User: The target is UPF0122 protein UU142 from Ureaplasma: MLNKNKRWYLIALYDIYQGLLTTKQCEYFNLHYFKDLSFSEIAELKEISKSAISDCLNKVCDQLLKYEQALLIYEKNKKRNDLYTLINDSELVKKLKDI

The starting binder is this nanobody: EVQLVESGGGLVQPGGSLTLSCAASGSTRTFISMAWYRQAPGKKRELVAEIHVGGGTDYMDSVKGRFTISRDNAKNSVYLQMNSLRAEDTAVYYCAAVQINSDDEYETHWGQGTLVTVSS

Predicted structure:
Amino acid sequence: MLNKNKRWYLIALYDIYQGLLTTKQCEYFNLHYFKDLSFSEIAELKEISKSAISDCLNKVCDQLLKYEQALLIYEKNKKRNDLYTLINDSELVKKLKDI
Amino acid sequence: EVQLVESGGGLVQPGGSLTLSCAASGSTRTFISMAWYRQAPGKKRELVAEIHVGGGTDYMDSVKGRFTISRDNAKNSVYLQMNSLRAEDTAVYYCAAVQINSDDEYETHWGQGTLVTVSS
Repeated sequence: MLNKNKRWYLIALYDIYQGLLTTKQCEYFNLHYFKDLSFSEIAELKEISKSAISDCLNKVCDQLLKYEQALLIYEKNKKRNDLYTLINDSELVKKLKDI
Repeated sequence: EVQLVESGGGLVQPGGSLTLSCAASGSTRTFISMAWYRQAPGKKRELVAEIHVGGGTDYMDSVKGRFTISRDNAKNSVYLQMNSLRAEDTAVYYCAAVQINSDDEYETHWGQGTLVTVSS
């Protein structure tokens, strides 16, 4: 089975694109995906419904996917990293990774 | 309600080629990946190829270099170009689309399948 759990991919996209999200969207994403709070726990903490949390995070996840569909930063970074293994100049590689 | 419709299956000679197509409808949300699976009689369904939303692909070892998966995001469609077909590629081919639920659960939607027969 090629991969039924896409959590790591979604987190990788968030690392790239979180600057395009609102502060509230990032807060809810962080609480659920990095602090491991359930929707019920977030709902209680923020005094909102579970459905409001679910709707927000569904939109965030869909936005991250659409950003990658359009911008391809994750996929291009992966390709560049493969090419870096062919470069014998570690200082040049370090500089290239900073761009 | 997500629906996947495969087409392009049929009978082909060894060494021949086929293109499978799969169109998804009934969802306005982006699929995190789309894939082709196959199942030969008496065998487990196995993943043939997967393509992620950004275009990254993965293939099973026995089809690398012969099969190419591609995706048209505007049409919500996935394709499998199958070249240099062998008798062992004979199977029912299923389209799959993976949709993320916000609670870190992924829902996989399946097509009805299209039969590919490679006969000498």

How does it sit on the target?

Model: All structures and binding effects here are a prediction model's estimates, not measurements. Numbering runs sequentially along each chain, without an antibody scheme.

The nanobody covers a mostly helical surface. In CDR1, R29 lies against target N58 and D62, T30 against L65, and I32 against K6, Y9 and L65. In CDR2, E50 forms a salt bridge with target K6, while V53 meets target Y9, L65 and Q69. Framework N73 hydrogen-bonds to that same Q69. CDR3 adds contacts from I100, S102, D103, D104 and Y106.

User: What does D104->G do?

Model: Binder D104 forms a salt bridge with target R7. The variant is predicted to bind more weakly, so the start remains the baseline. No reliable pose emerges, but losing the charge pair and loosening CDR3 are plausible causes.

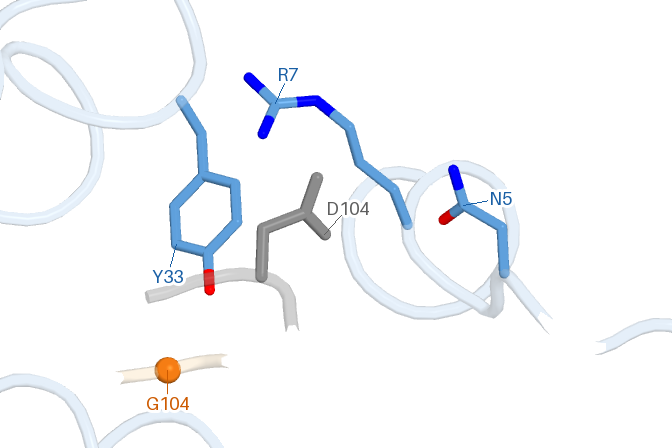
D104->G is overlaid on the earlier pose near target N5, R7 and Y33, with the old side chain gray, the new residue orange and target residues blue. Only one of the repeated predictions is pictured each time, with dashes for its possible hydrogen bonds; the text follows the consensus of the predictions, so the two can differ.

User: And Y106->F?

Model: Binder Y106 rests on target K6 and hydrogen-bonds to the backbone of K6 and R7. The modelled interaction gets stronger, making this the baseline. F106 lies against target N3, K6, R7 and L10, suggesting that the ring settles better without its hydroxyl. Elsewhere, binder H52 gains contact with target Y9 and binder V98 with target K6, while binder S102 trades hydrogen bonds to target N58 for one to S54.

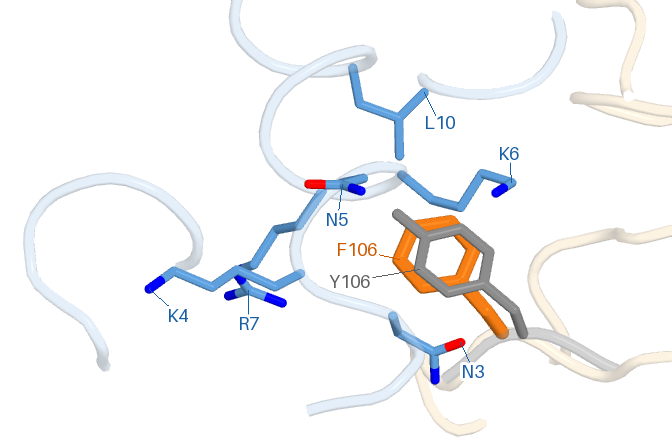
Y106->F is shown with target N3, K6, R7 and L10.

User: What about D104->G on this baseline?

Model: Here binder D104 pairs with target R7, hydrogen-bonds to H32 and Y33, and touches F39. The mutation is expected to reduce affinity greatly and is dropped. The variant cannot be placed with confidence; the larger penalty may reflect the richer network that aspartate has in this setting.

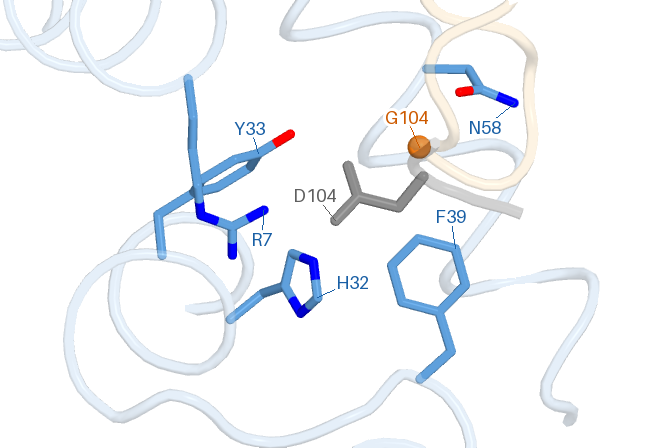
D104->G is overlaid on the earlier pose beside target R7, H32, Y33 and F39.

User: How does G55->Y fare?

Model: G55 in CDR2 only grazes target E75. Predicted binding is weaker, so glycine stays. The tyrosine merely brushes target L72, and although binder N101 gains a backbone hydrogen bond to target N58, binder H52 loses target Y9. The ring probably disturbs the loop for little return.

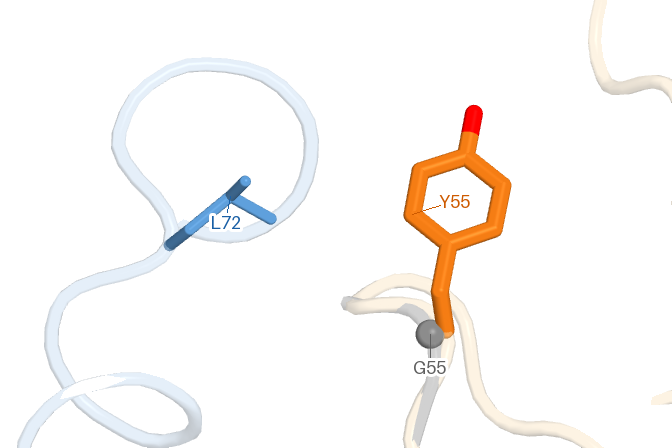
G55->Y is shown beside target L72.

User: What happens with D104->P?

Model: Binder D104 still engages target R7, H32, Y33 and F39. The modelled interaction weakens, and the baseline stands. Proline touches target F39, L57 and N58, but these contacts apparently cannot replace the salt bridge and hydrogen bonds.

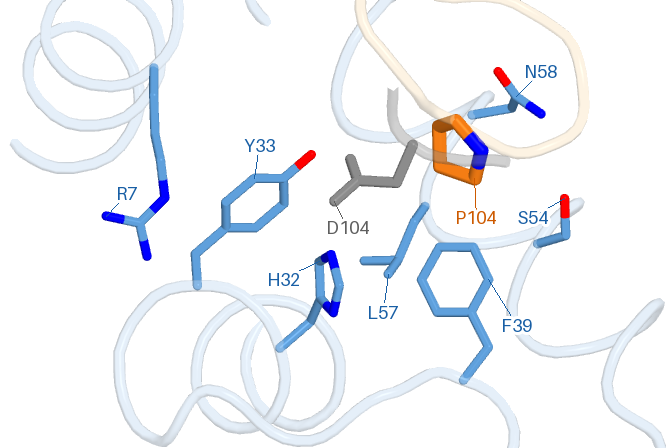
D104->P is shown among target R7, H32, Y33, F39, L57 and N58.

User: And T30->Y?

Model: T30 in CDR1 touches target L65 alone. This variant is predicted to bind more tightly and becomes the baseline. Y30 spans target D62, L65 and K66, so its broad ring likely covers helix surface beyond threonine's reach.

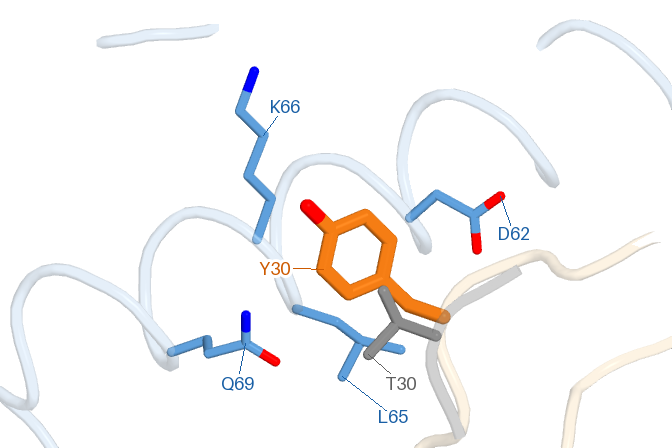
T30->Y is shown with target D62, L65, K66 and Q69.

User: What does G54->E do?

Model: G54 in CDR2 makes only glancing contact with target Y9, E68, L72 and E75. Expected affinity falls sharply, so G54 stays. There is no dependable pose, but glutamate could crowd the site, strain the turn or be repelled by target E68 and E75.

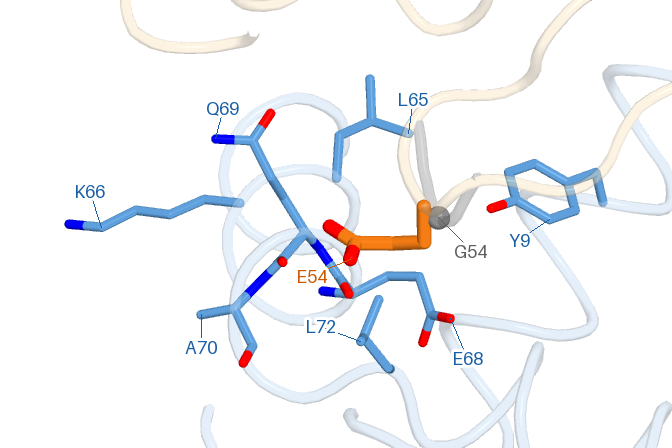
G54->E is overlaid on the earlier pose near target Y9, E68, Q69 and L72.

User: How about F106->L?

Model: Binder F106 lies against target N3, K6 and R7. The variant is predicted to bind more weakly and is set aside. Leucine reaches only target K6, and binder V98 loses its contact with that lysine. A flat ring seems to cover this patch better than a smaller, branched side chain.

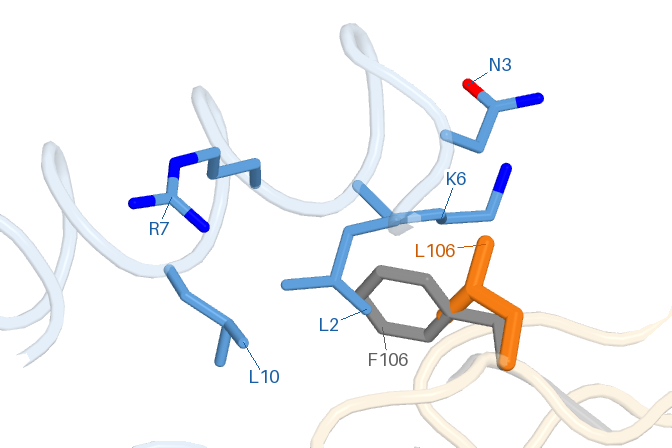
F106->L is shown with target N3, K6, R7 and L10.

User: And G56->R?

Model: G56 in CDR2 just skims target E75. The modelled interaction gets much weaker, leaving the baseline unchanged. No trustworthy pose shows why. Despite the nearby acid, the loop may need glycine's small size or backbone freedom.

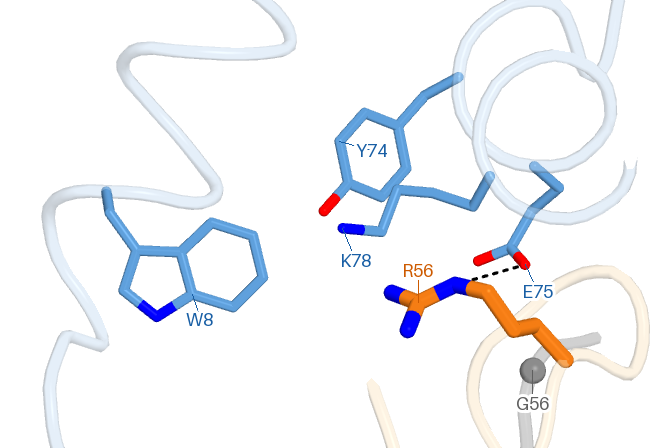
G56->R is shown with target W8, Y74, E75 and K78.

User: What comes of I100->S?

Model: In the baseline, I100 of CDR3 touches target C61. The mutation is expected to enhance affinity and is carried forward. Serine keeps that contact and adds a hydrogen bond to target N58, which may outweigh the one binder D104 loses to target H32.

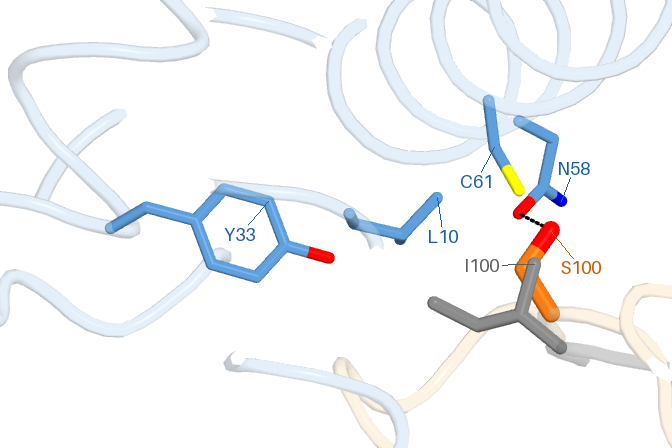
I100->S is shown among target L10, Y33, N58 and C61.

User: What about S102->N?

Model: Binder S102 now sits at the fringe of target F39, K50, S54 and N58. Predicted binding is about the same, so serine stays. Asparagine hydrogen-bonds to target S54 and N58, but those bonds may only repay the cost of giving up water.

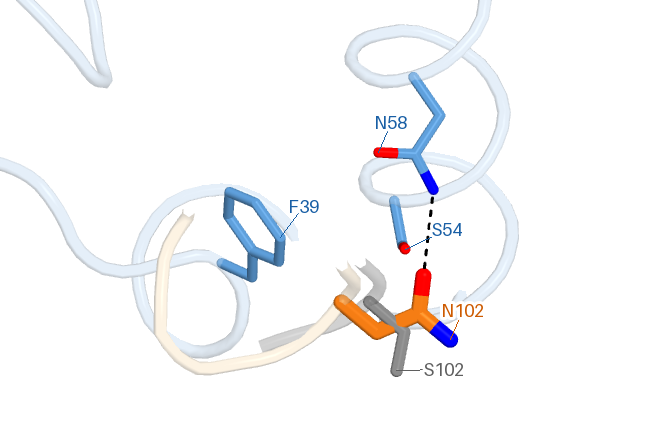
S102->N is shown with target F39, S54 and N58.

User: And Y30->T?

Model: Binder Y30 covers target D62, L65 and K66. The reversion is predicted to bind far more weakly, so tyrosine remains. Threonine retains only target L65; binder V53 also loses target E68, while binder I32 gains target L10. This supports the idea that the ring's reach matters.

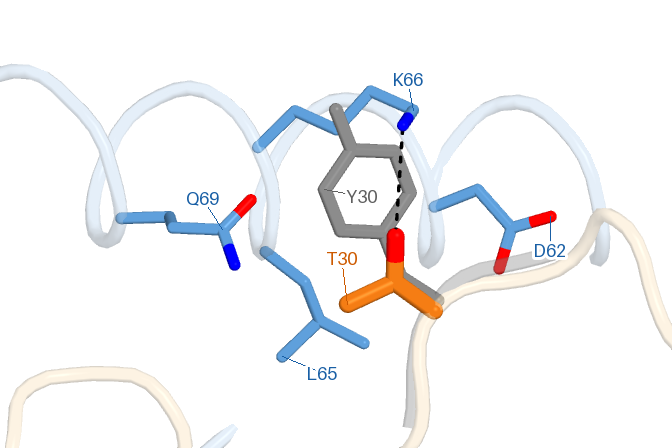
Y30->T is shown beside target D62, L65, K66 and Q69.

User: How does I32->L compare?

Model: I32 in CDR1 nestles against target K6, Y9 and L65. Expected affinity is essentially unchanged, and isoleucine is kept. Leucine meets the same residues, suggesting that either branching pattern fits.

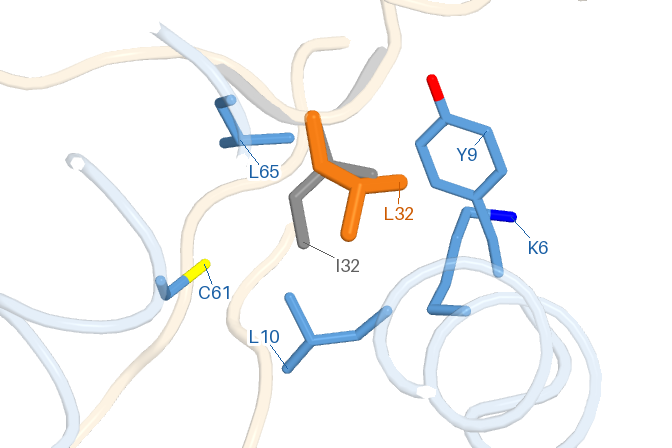
I32->L is shown among target K6, Y9, L10 and L65.

User: What does H52->D do?

Model: H52 in CDR2 leans on target Y9. The modelled interaction gets stronger, and this becomes the baseline. Aspartate still touches target Y9 but sits near the like charge of target E75, normally a drawback. The contacts do not explain the gain.

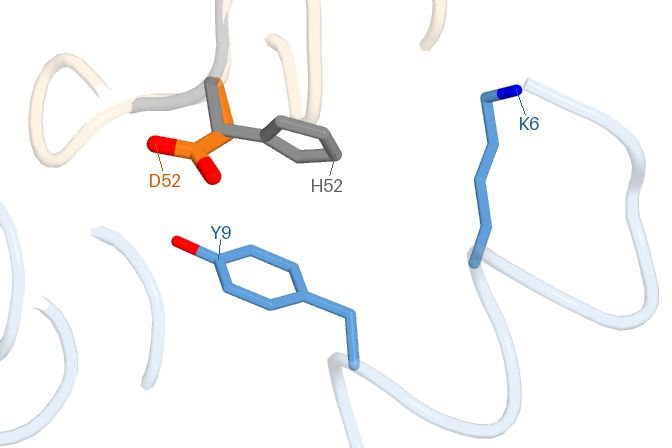
H52->D is shown with target K6 and Y9.

User: And S100->V?

Model: Binder S100 hydrogen-bonds to target N58 and touches C61. The variant is predicted to bind about equally well, so serine stays. Valine contacts target L10 and C61, while binder E105 loses a hydrogen bond to target H32. Nonpolar contact may offset the lost bonds. Since valine matches serine, which outranks isoleucine, size may matter more than polarity here.

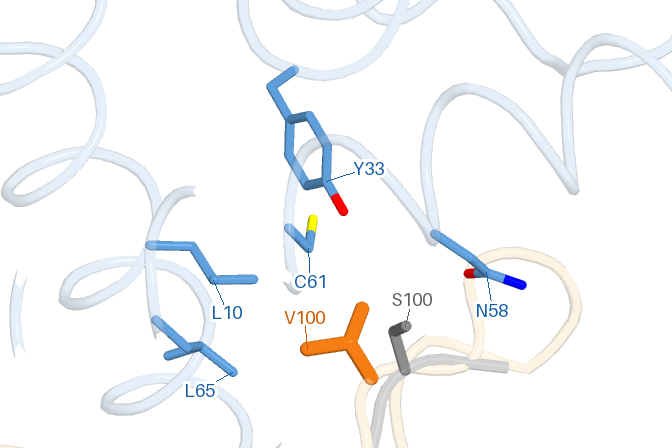
S100->V is shown with target L10, N58 and C61.

User: What happens with I32->Y?

Model: Binder I32 still sits against target K6, Y9 and L65. The mutation is expected to reduce affinity severely and is not kept. Tyrosine loses target L65, and the salt bridge from binder E50 to target K6 disappears. Binder Y30 and D52 also lose target D62 and Y9, respectively. The ring is probably too bulky and displaces its neighbours.

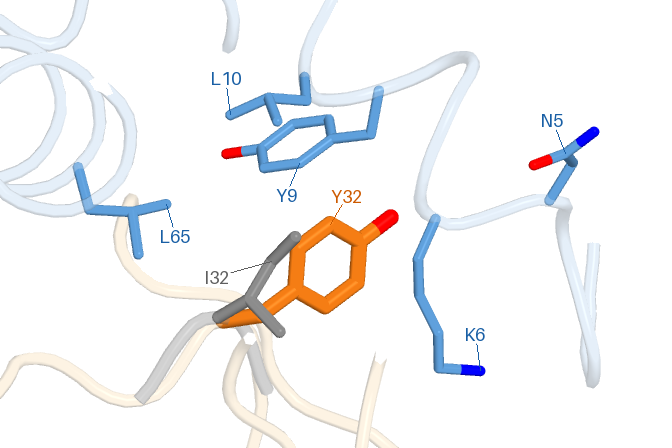
I32->Y is shown among target K6, Y9, L10 and L65.

User: Which design comes out best overall?

Model: The one carrying T30->Y/H52->D/I100->S/Y106->F, which has a confidently modelled interface and is predicted to bind far more tightly than the start: EVQLVESGGGLVQPGGSLTLSCAASGSTRYFISMAWYRQAPGKKRELVAEIDVGGGTDYMDSVKGRFTISRDNAKNSVYLQMNSLRAEDTAVYYCAAVQSNSDDEFETHWGQGTLVTVSS

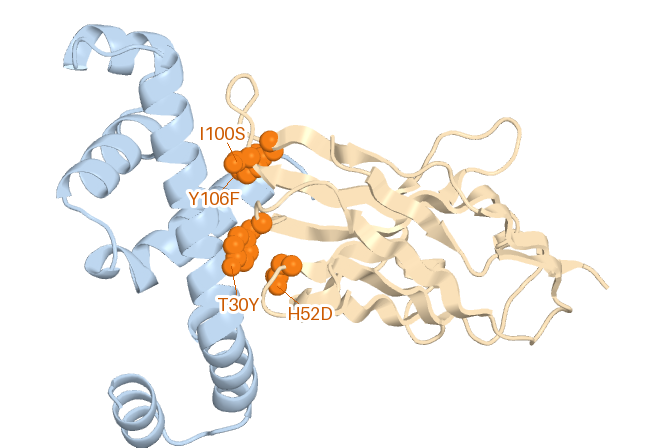
The whole final complex shows the target in pale blue, the binder in pale orange and the side chains that differ from the start as orange spheres.

User: What does this target want from a binder?

Model: The predictions favor aromatic rings at binder positions 30 and 106: tyrosine across target D62, L65 and K66, and phenylalanine against target N3, K6 and R7. They favor isoleucine or leucine at binder 32, facing target K6, Y9 and L65, and a small residue such as serine or valine at binder 100, beside target C61. Aspartate outranks histidine at binder 52 for unclear reasons.

In the final model, binder R29, E50 and E105 form salt bridges with target D62, K6 and R7, respectively, and binder V53 and N73 meet target Q69, though no variant tests these positions. Aspartate is preferred over glycine or proline at binder 104, but those comparisons come from baselines where D104 itself pairs with target R7.

The predictions argue against a bulky ring at binder 32, smaller nonaromatic residues at 30 or 106, and large side chains in place of the CDR2 glycines at 54 to 56.